Engineer: The target is acylphosphatase from Pseudofrankia: MTATVFGMVQGVGFRDYVRTKGRRLGLVGSATNRADGGVDVVAEGPADACEALLELLVTGHTPGRTDRVEHTIGDAVGGMTGFVRR

The starting nanobody, numbered sequentially along its chain: QVQLQESGGGLVQPGGSLRLSCAASGRSLSGYAASWFRQAPGKEREFVATALRAGGYTFYADSVQGRFTVSRDNAKNTVYLQMNSLKPEDTAVYYCAIVEITPTVYRNFYWGQGTQVTVSS

This is the structural model for those sequences.
Amino acid sequence: MTATVFGMVQGVGFRDYVRTKGRRLGLVGSATNRADGGVDVVAEGPADACEALLELLVTGHTPGRTDRVEHTIGDAVGGMTGFVRR
Amino acid sequence: QVQLQESGGGLVQPGGSLRLSCAASGRSLSGYAASWFRQAPGKEREFVATALRAGGYTFYADSVQGRFTVSRDNAKNTVYLQMNSLKPEDTAVYYCAIVEITPTVYRNFYWGQGTQVTVSS
Repeated sequence: MTATVFGMVQGVGFRDYVRTKGRRLGLVGSATNRADGGVDVVAEGPADACEALLELLVTGHTPGRTDRVEHTIGDAVGGMTGFVRR
Repeated sequence: QVQLQESGGGLVQPGGSLRLSCAASGRSLSGYAASWFRQAPGKEREFVATALRAGGYTFYADSVQGRFTVSRDNAKNTVYLQMNSLKPEDTAVYYCAIVEITPTVYRNFYWGQGTQVTVSS
């Protein structure tokens, strides 16, 4: 799964929040600041857990202000360990 | 059109319990993620809990973790918030909110009208 989160999400603890929730769901992946001010989220793991992370990004209280989330579900690439921020 | 009606609020002493209900009409909740928010006077609305569609997962704000339990009953088209060990700082209007999950999700929730919870001795 990949998601792009738009809004005021950089410099507010958003990436740490995503990392913490992703780890609690048993996911590996990353949350990466974009040049345009958004955050790219990559998560790999069980399909149910990836969907739960997506729903949390939309419905949960994330740091900052989330305006919209674009997402895609694709095949796992592999090779990642843990959930990191970048 | 979907309508959300909260109920179960009231006045309770510190340490008490309340169970809030959010009944939906017009549409089934099974296609929606559902959350509880609250807003105290003079403060911004804050997240309380979410009951996800996927995998039965639930998430809570740190301030209520271990005291509140969110659940959903899709057959009754209702979301619940069980609040235990209530504190004066839990005093707020509690709102339920839902959003449809699509490939591009705008955070445009459908909101209920709210139910007042007051925790005071």

Analyst: Every structure and outcome here is a computed prediction, and none is a laboratory measurement.

Engineer: The first mutant carries F59I in CDR2 and I101E in CDR3. Neither old residue has a known partner, since the starting nanobody has no reliable placement. Does this cost us binding?

Analyst: Yes, predicted binding drops. The mutant has no reliable placement either, so contacts cannot explain why.

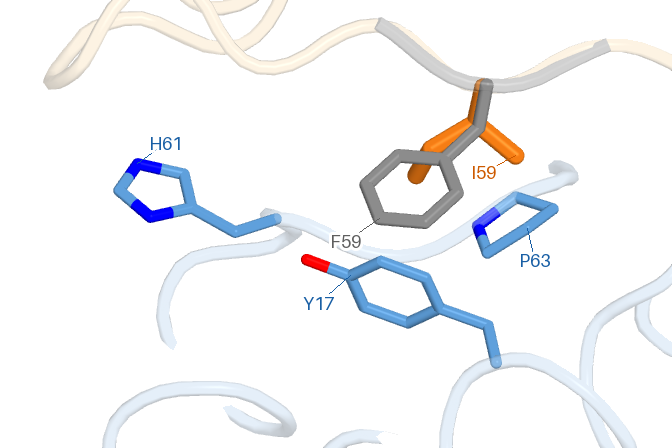
F59I near target Y17, H61 and P63, with the old binder laid onto the new pose; old side chains are gray, new ones orange and target residues blue. Each close-up shows one of several predicted models, with close polar atoms joined by dashes; some don't hold up in repeat predictions, and the text doesn't count them.

Engineer: Take P103L and Y106N, at CDR3 positions with no established contacts. Does this mutant bind more tightly than the start?

Analyst: No, it is predicted to bind about as tightly. Its position stays uncertain, and we keep the starting design.

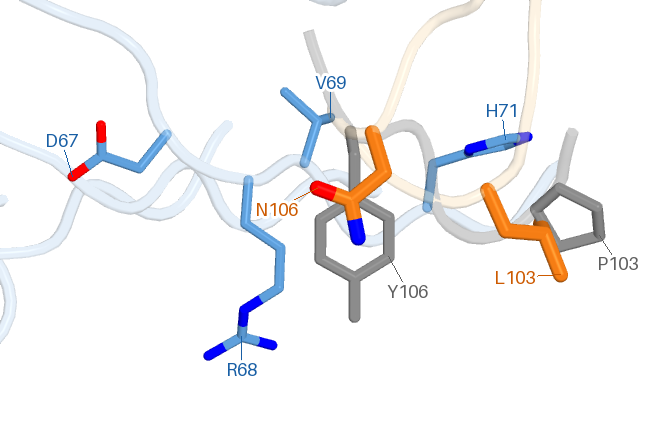
P103L and Y106N with target D67, R68, V69 and H71.

Engineer: Which direction does binding move with T50R, R53I and A54G, at CDR2 positions that also lack defined partners?

Analyst: Downward, in the prediction. An arginine effectively shifts along the loop and glycine adds flexibility, but no trustworthy interface emerges to show what matters.

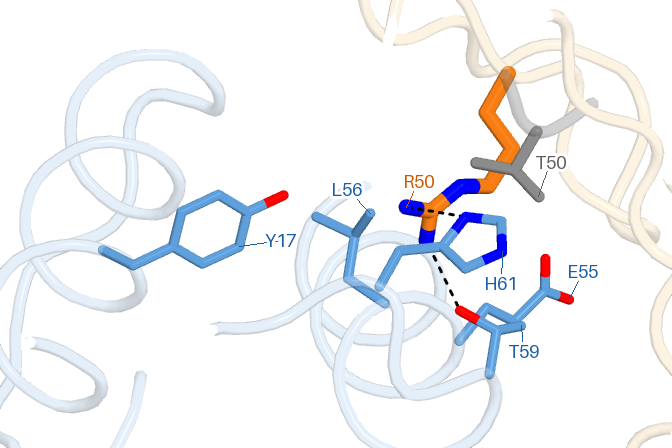
T50R with target Y17, E55, L56, T59 and H61.

Engineer: Would F59M in CDR2 with P103F in CDR3, again with no old contacts to go on, outcompete the start?

Analyst: No, it would be expected to lose. Both new side chains are hydrophobic, and the nanobody still finds no convincing position.

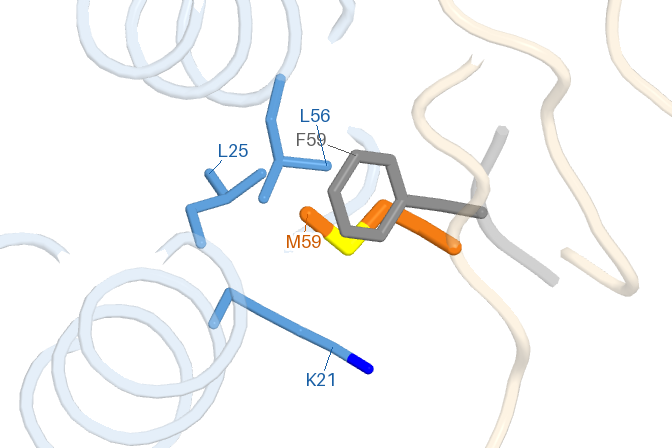
F59M with target K21, L25 and L56.

Engineer: Do F59D in CDR2 and R107V in CDR3 cost us anything? Neither old residue has a dependable contact.

Analyst: No, they bring a large predicted gain, and this mutant becomes the current lead. A defined interface appears. Binder D59 forms a salt bridge with target K21, hydrogen-bonds to H61 and rests against L56. Binder V107 sits against target V58, T66 and D67, pairing backbones with D67. A carboxylate complements the lysine, and valine suits a strand-like conformation, so either mutation or both could be responsible.

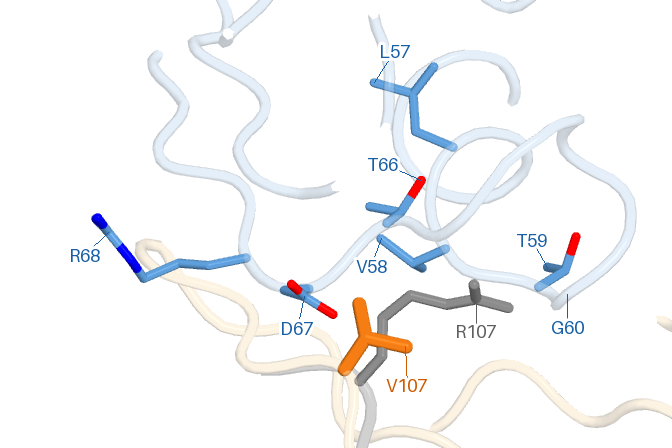
R107V with target V58, G60, T66, D67 and R68.

Engineer: Next are R53K, A54S and P103G. Binder R53 salt-bridges to the target's helical E55, binder A54 lies against target E51 and A52, and binder P103 hydrogen-bonds through its backbone to target H71. Is binding tighter than in the current lead?

Analyst: No, it is predicted to be weaker. Binder K53 bridges to target E51 instead, S54 only grazes the helix, and G103 loses its backbone pairing with target H71. Binder V107 also unpairs from target D67. Glycine may loosen CDR3, though the CDR2 mutations could contribute.

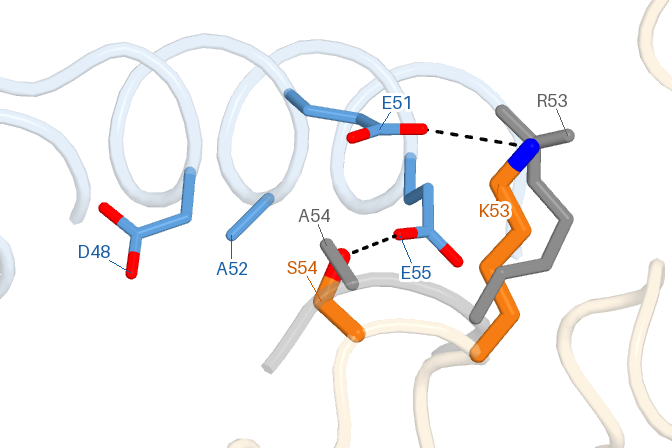
A54S and R53K with target D48, E51, A52 and E55.

Engineer: Binder D59 engages target K21, L56 and H61, and binder I101 touches target E55. Which way does binding move with D59Y and I101L?

Analyst: Sharply downward in the prediction, and the defined pose disappears. Tyrosine cannot supply the charge that pairs with target K21, which seems a likelier cause than the conservative leucine swap.

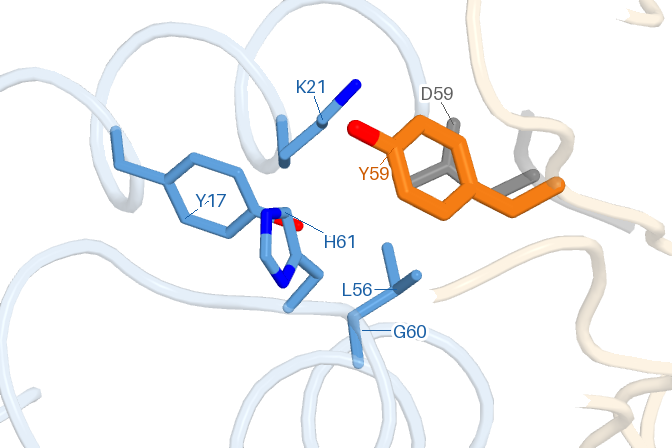
D59Y with target Y17, K21, L56, G60 and H61.

Engineer: Consider D59F, V105T and V107R. Binder D59 holds target K21, while both valines touch target V58 and pair with its strand backbone, at V69 and D67 respectively. Would this outcompete the current lead?

Analyst: No, it would plausibly lose, though the modelled pose survives. Binder F59 lies against target K21, L25 and L56, without the salt bridge or the H61 hydrogen bond. Binder T105 and R107 keep the strand pairing, and R107 hydrogen-bonds to the backbone of target V58 and G60. Those additions may not repay the loss of the aspartate's polar bonds.

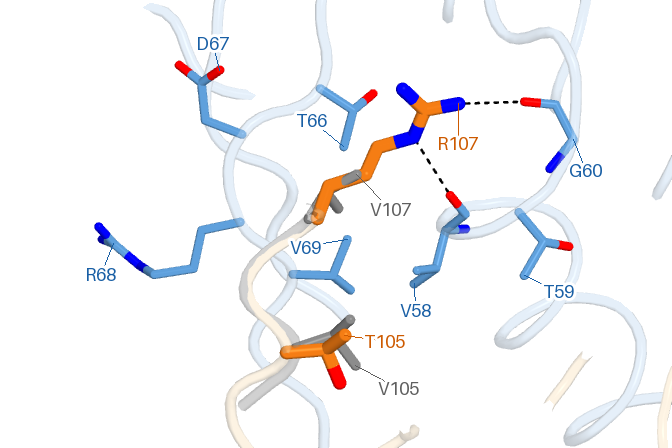
V107R and V105T with target V58, G60, T66, D67 and V69.

Engineer: In CDR3, T102 and P103 make backbone hydrogen bonds to target H71, and T104 rests on target R68 and E70. Do T102S, P103A and T104N cost us binding?

Analyst: Yes, predicted binding falls. All three new residues only brush the target, and binder V105 loses its pairing with target V69. Proline and the beta-branched threonines restrict the backbone, so together they probably hold this stretch in shape.

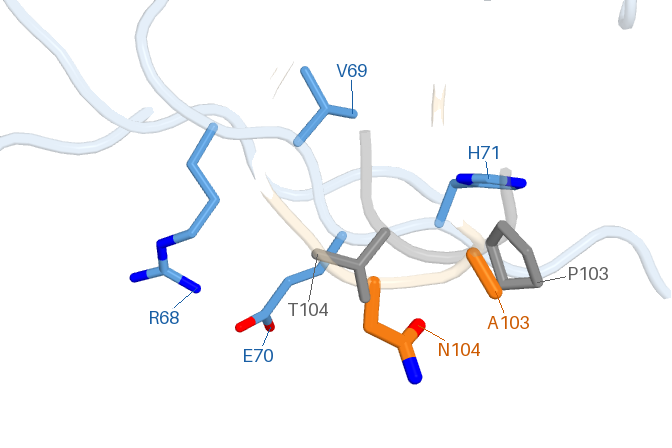
T104N and P103A with target R68, V69, E70 and H71.

Engineer: R53Y, P103L and V105T replace binder residues that contact target E55, H71, and V58 with V69, respectively. Does this mutant bind more tightly?

Analyst: No, it is predicted to bind far less tightly, with no credible pose. V105T was compatible with a pose earlier, so suspicion falls more on losing the arginine's charge or the proline's rigidity.

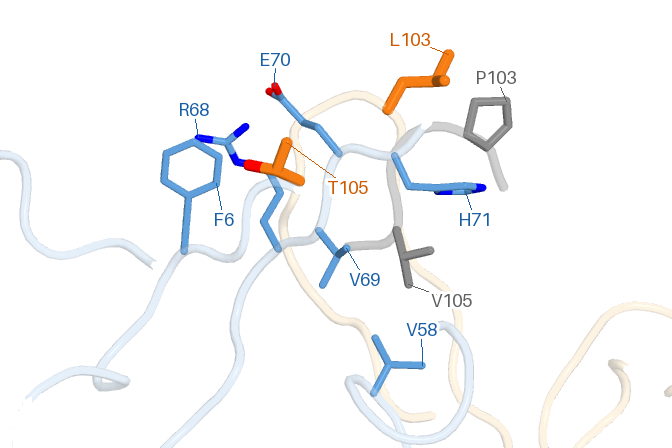
V105T and P103L laid onto the earlier design's pose, with target V58, R68, V69, E70 and H71.

Engineer: Binder S35 in CDR1 hydrogen-bonds to the backbone of target T59, and binder L52 in CDR2 nestles against target A52, E55 and L56. Where does binding go with S35H and L52N?

Analyst: Steeply downward, as modelled, and the placement becomes unreliable. Histidine may be too large for the serine's spot, and asparagine puts a polar amide against a largely nonpolar patch of helix. Either could be enough.

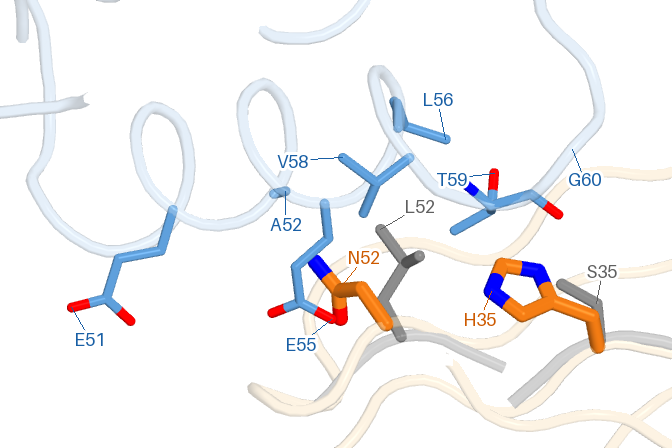
L52N and S35H laid onto the earlier design's pose, with target A52, E55, L56 and T59.

Engineer: Would V105A with Y106H outcompete the current lead? Binder V105 touches target V58 and pairs with V69, and binder Y106 leans on target R68.

Analyst: Plausibly not; they look evenly matched in the prediction, so the lead stands. Binder A105 keeps the backbone pairing and touches target E70 instead of V58, while binder H106 still meets target R68. Backbone bonding may matter more here than side-chain size. Binder R53 also loses its salt bridge to target E55, with no evident net penalty.

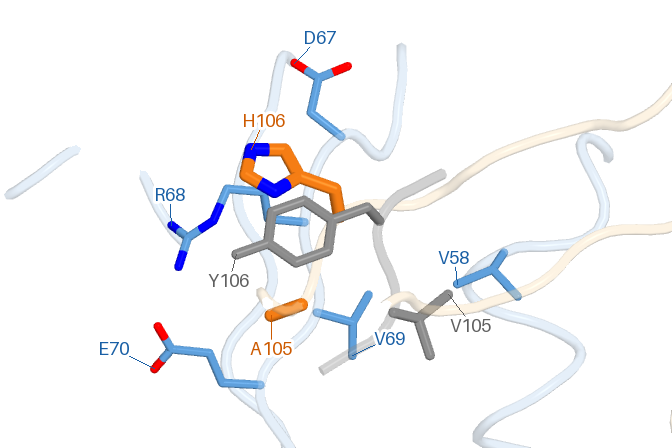
V105A and Y106H with target V58, D67, R68, V69 and E70.

Engineer: Binder T50 contacts target T59, and binder D59 bonds to target K21 and H61. Is there a cost to T50V with D59Y?

Analyst: Yes, a large predicted loss, with no dependable pose. Both mutants carrying D59Y fare this way, which points toward the loss of aspartate, although T50V also removes a hydroxyl and may contribute.

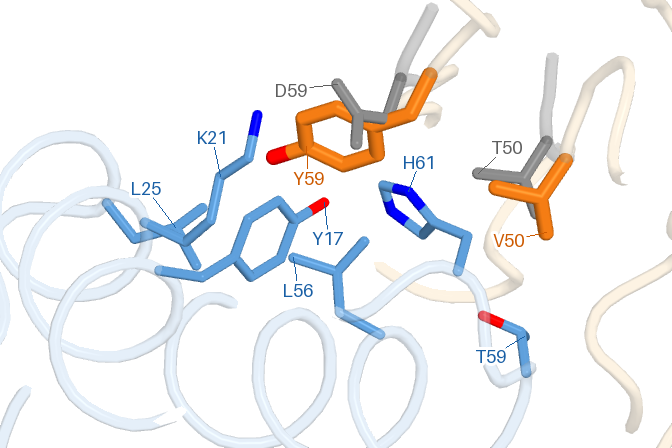
D59Y and T50V with target K21, L25, L56, T59 and H61.

Engineer: Now G31D, T50S and T104I. Binder G31 in CDR1 has no consistent contact, T50 touches target T59, and binder T104 lies on target R68 and E70. Does this bind more tightly?

Analyst: Yes, it is predicted to, and it becomes the current lead. Binder D31 has no stable partner, S50 only skims target T59, and binder I104 retains target R68 and E70. The salt bridge from binder R53 to target E55 goes. Isoleucine favors strands and may cover the nonpolar stems of those charged side chains better, but the contacts don't clearly explain the gain.

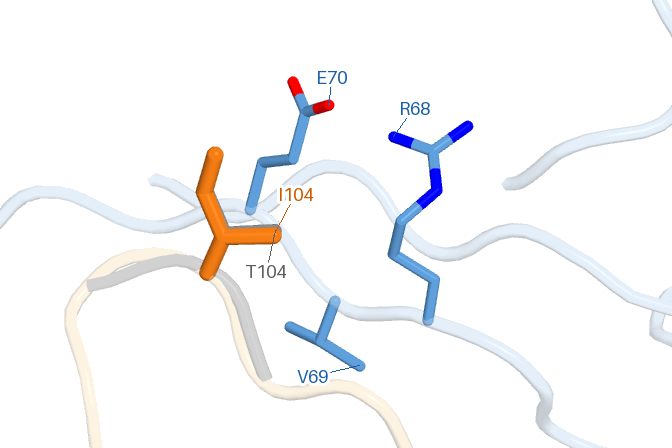
T104I with target R68, V69 and E70.

Engineer: Binder L52 sits against target A52, E55 and L56. Binder Y57, also in CDR2, touches target L25, D48 and A52 and hydrogen-bonds to D48. Which direction does binding move with L52W and Y57D?

Analyst: Far downward in the prediction, leaving no reliable pose. Tryptophan may overfill the leucine's space, while aspartate removes the aromatic ring and brings a like charge toward target D48.

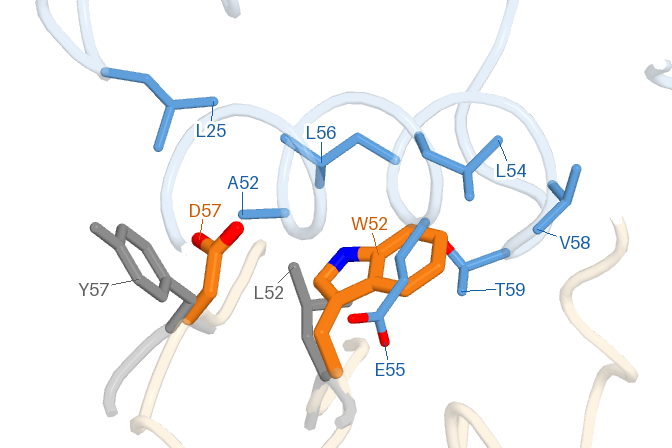
L52W and Y57D laid onto the earlier design's pose, with target L25, A52, E55 and L56.

Engineer: D59F and V107R restore the starting residues where the binder now meets target K21, L56 and H61, and V58, T66 and D67. Would this mutant outcompete the current lead?

Analyst: No, it would be expected to lose badly, and its placement is uncertain. That supports the value of D59 and V107 as a pair without separating them. An earlier mutant with both reversions kept a pose, so the surrounding sequence probably matters too.

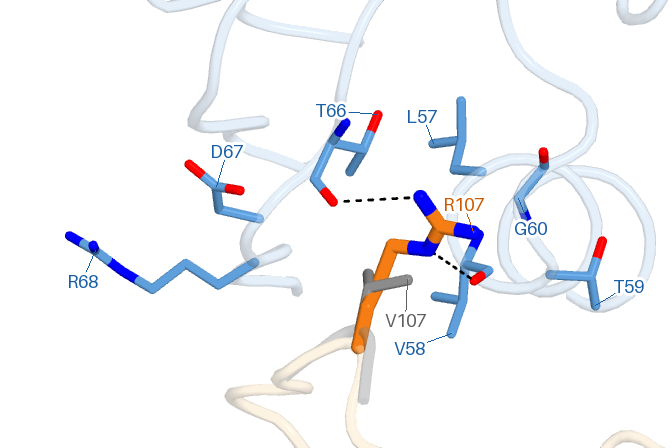
V107R with target V58, G60, T66, D67 and R68.

Engineer: Do L52G and Y106F cost us anything? Binder L52 covers target A52, E55 and L56, and binder Y106 touches target R68.

Analyst: Yes, predicted binding drops greatly, although a pose remains. Binder F106 still meets target R68, but binder G52 hardly reaches target E55, and neighboring binder A54 loses target E51 and A52. The missing leucine is the likelier cause, leaving a gap against the helix.

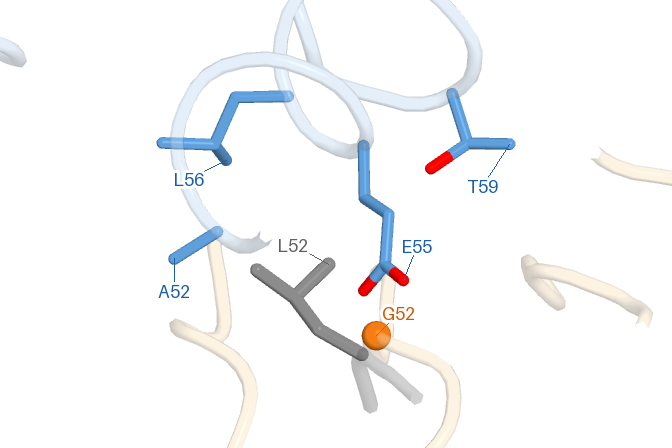
L52G with target A52, E55, L56 and T59.

Engineer: Binder A33 in CDR1 only grazes target E55 and T59, and binder I104 rests on target R68 and E70. Does A33I with I104T bind more tightly?

Analyst: No, less tightly by prediction. Binder I33 gains contact with target E55 and binder T104 keeps the same partners, while binder V99 loses target V58. This fits a preference for isoleucine at 104, but crowding from I33 could also explain it.

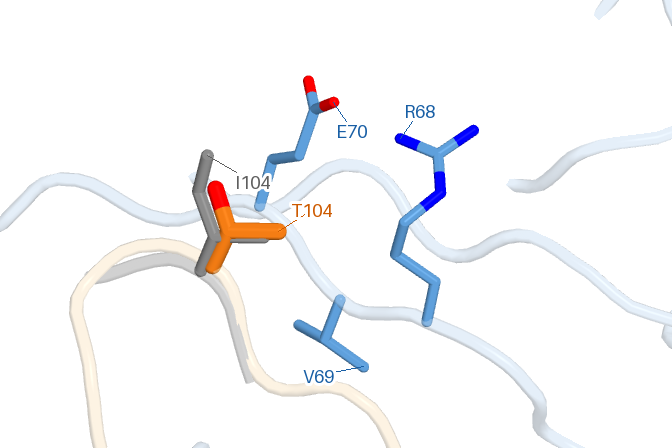
I104T with target R68, V69 and E70.

Engineer: Which design comes out best overall?

Analyst: The one carrying G31D, T50S, F59D, T104I and R107V: QVQLQESGGGLVQPGGSLRLSCAASGRSLSDYAASWFRQAPGKEREFVASALRAGGYTDYADSVQGRFTVSRDNAKNTVYLQMNSLKPEDTAVYYCAIVEITPIVYVNFYWGQGTQVTVSS

Its predicted binding is far better than the start's, with moderate confidence in the interface.

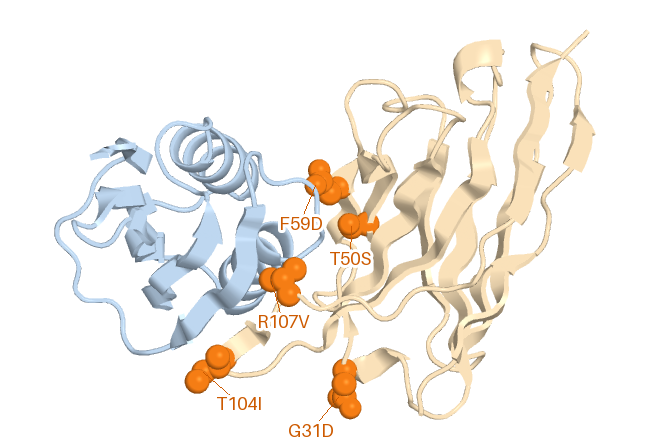
The final complex, with the target pale blue, the binder pale orange and side chains that differ from the start as orange spheres.

Engineer: What does this target want from a binder?

Analyst: The predictions favor CDR2 against the target's helices and CDR3 along its strand, though every mutant combines changes, so individual preferences are inferred.

In CDR2, they favor aspartate at 59 for target K21 and H61, leucine at 52 for the helix around target L56, and tyrosine at 57 for target L25 and D48. Binder R53, now bridging to target E51, and a small A54 complete that side. Binder S35 and the framework's F37 and F47 meet the target loop from T59 to H61.

In CDR3, they favor a backbone that pairs with target D67, V69 and H71, with proline at 103, isoleucine at 104 and valine at 107. Positions 105 and 106 look more forgiving, accepting alanine and histidine together.

They argue against aromatics at binder position 59, tiny, polar or oversized replacements for L52, bulk at 35, an acid at 57 facing target D48, and loosening the stretch from 102 to 104.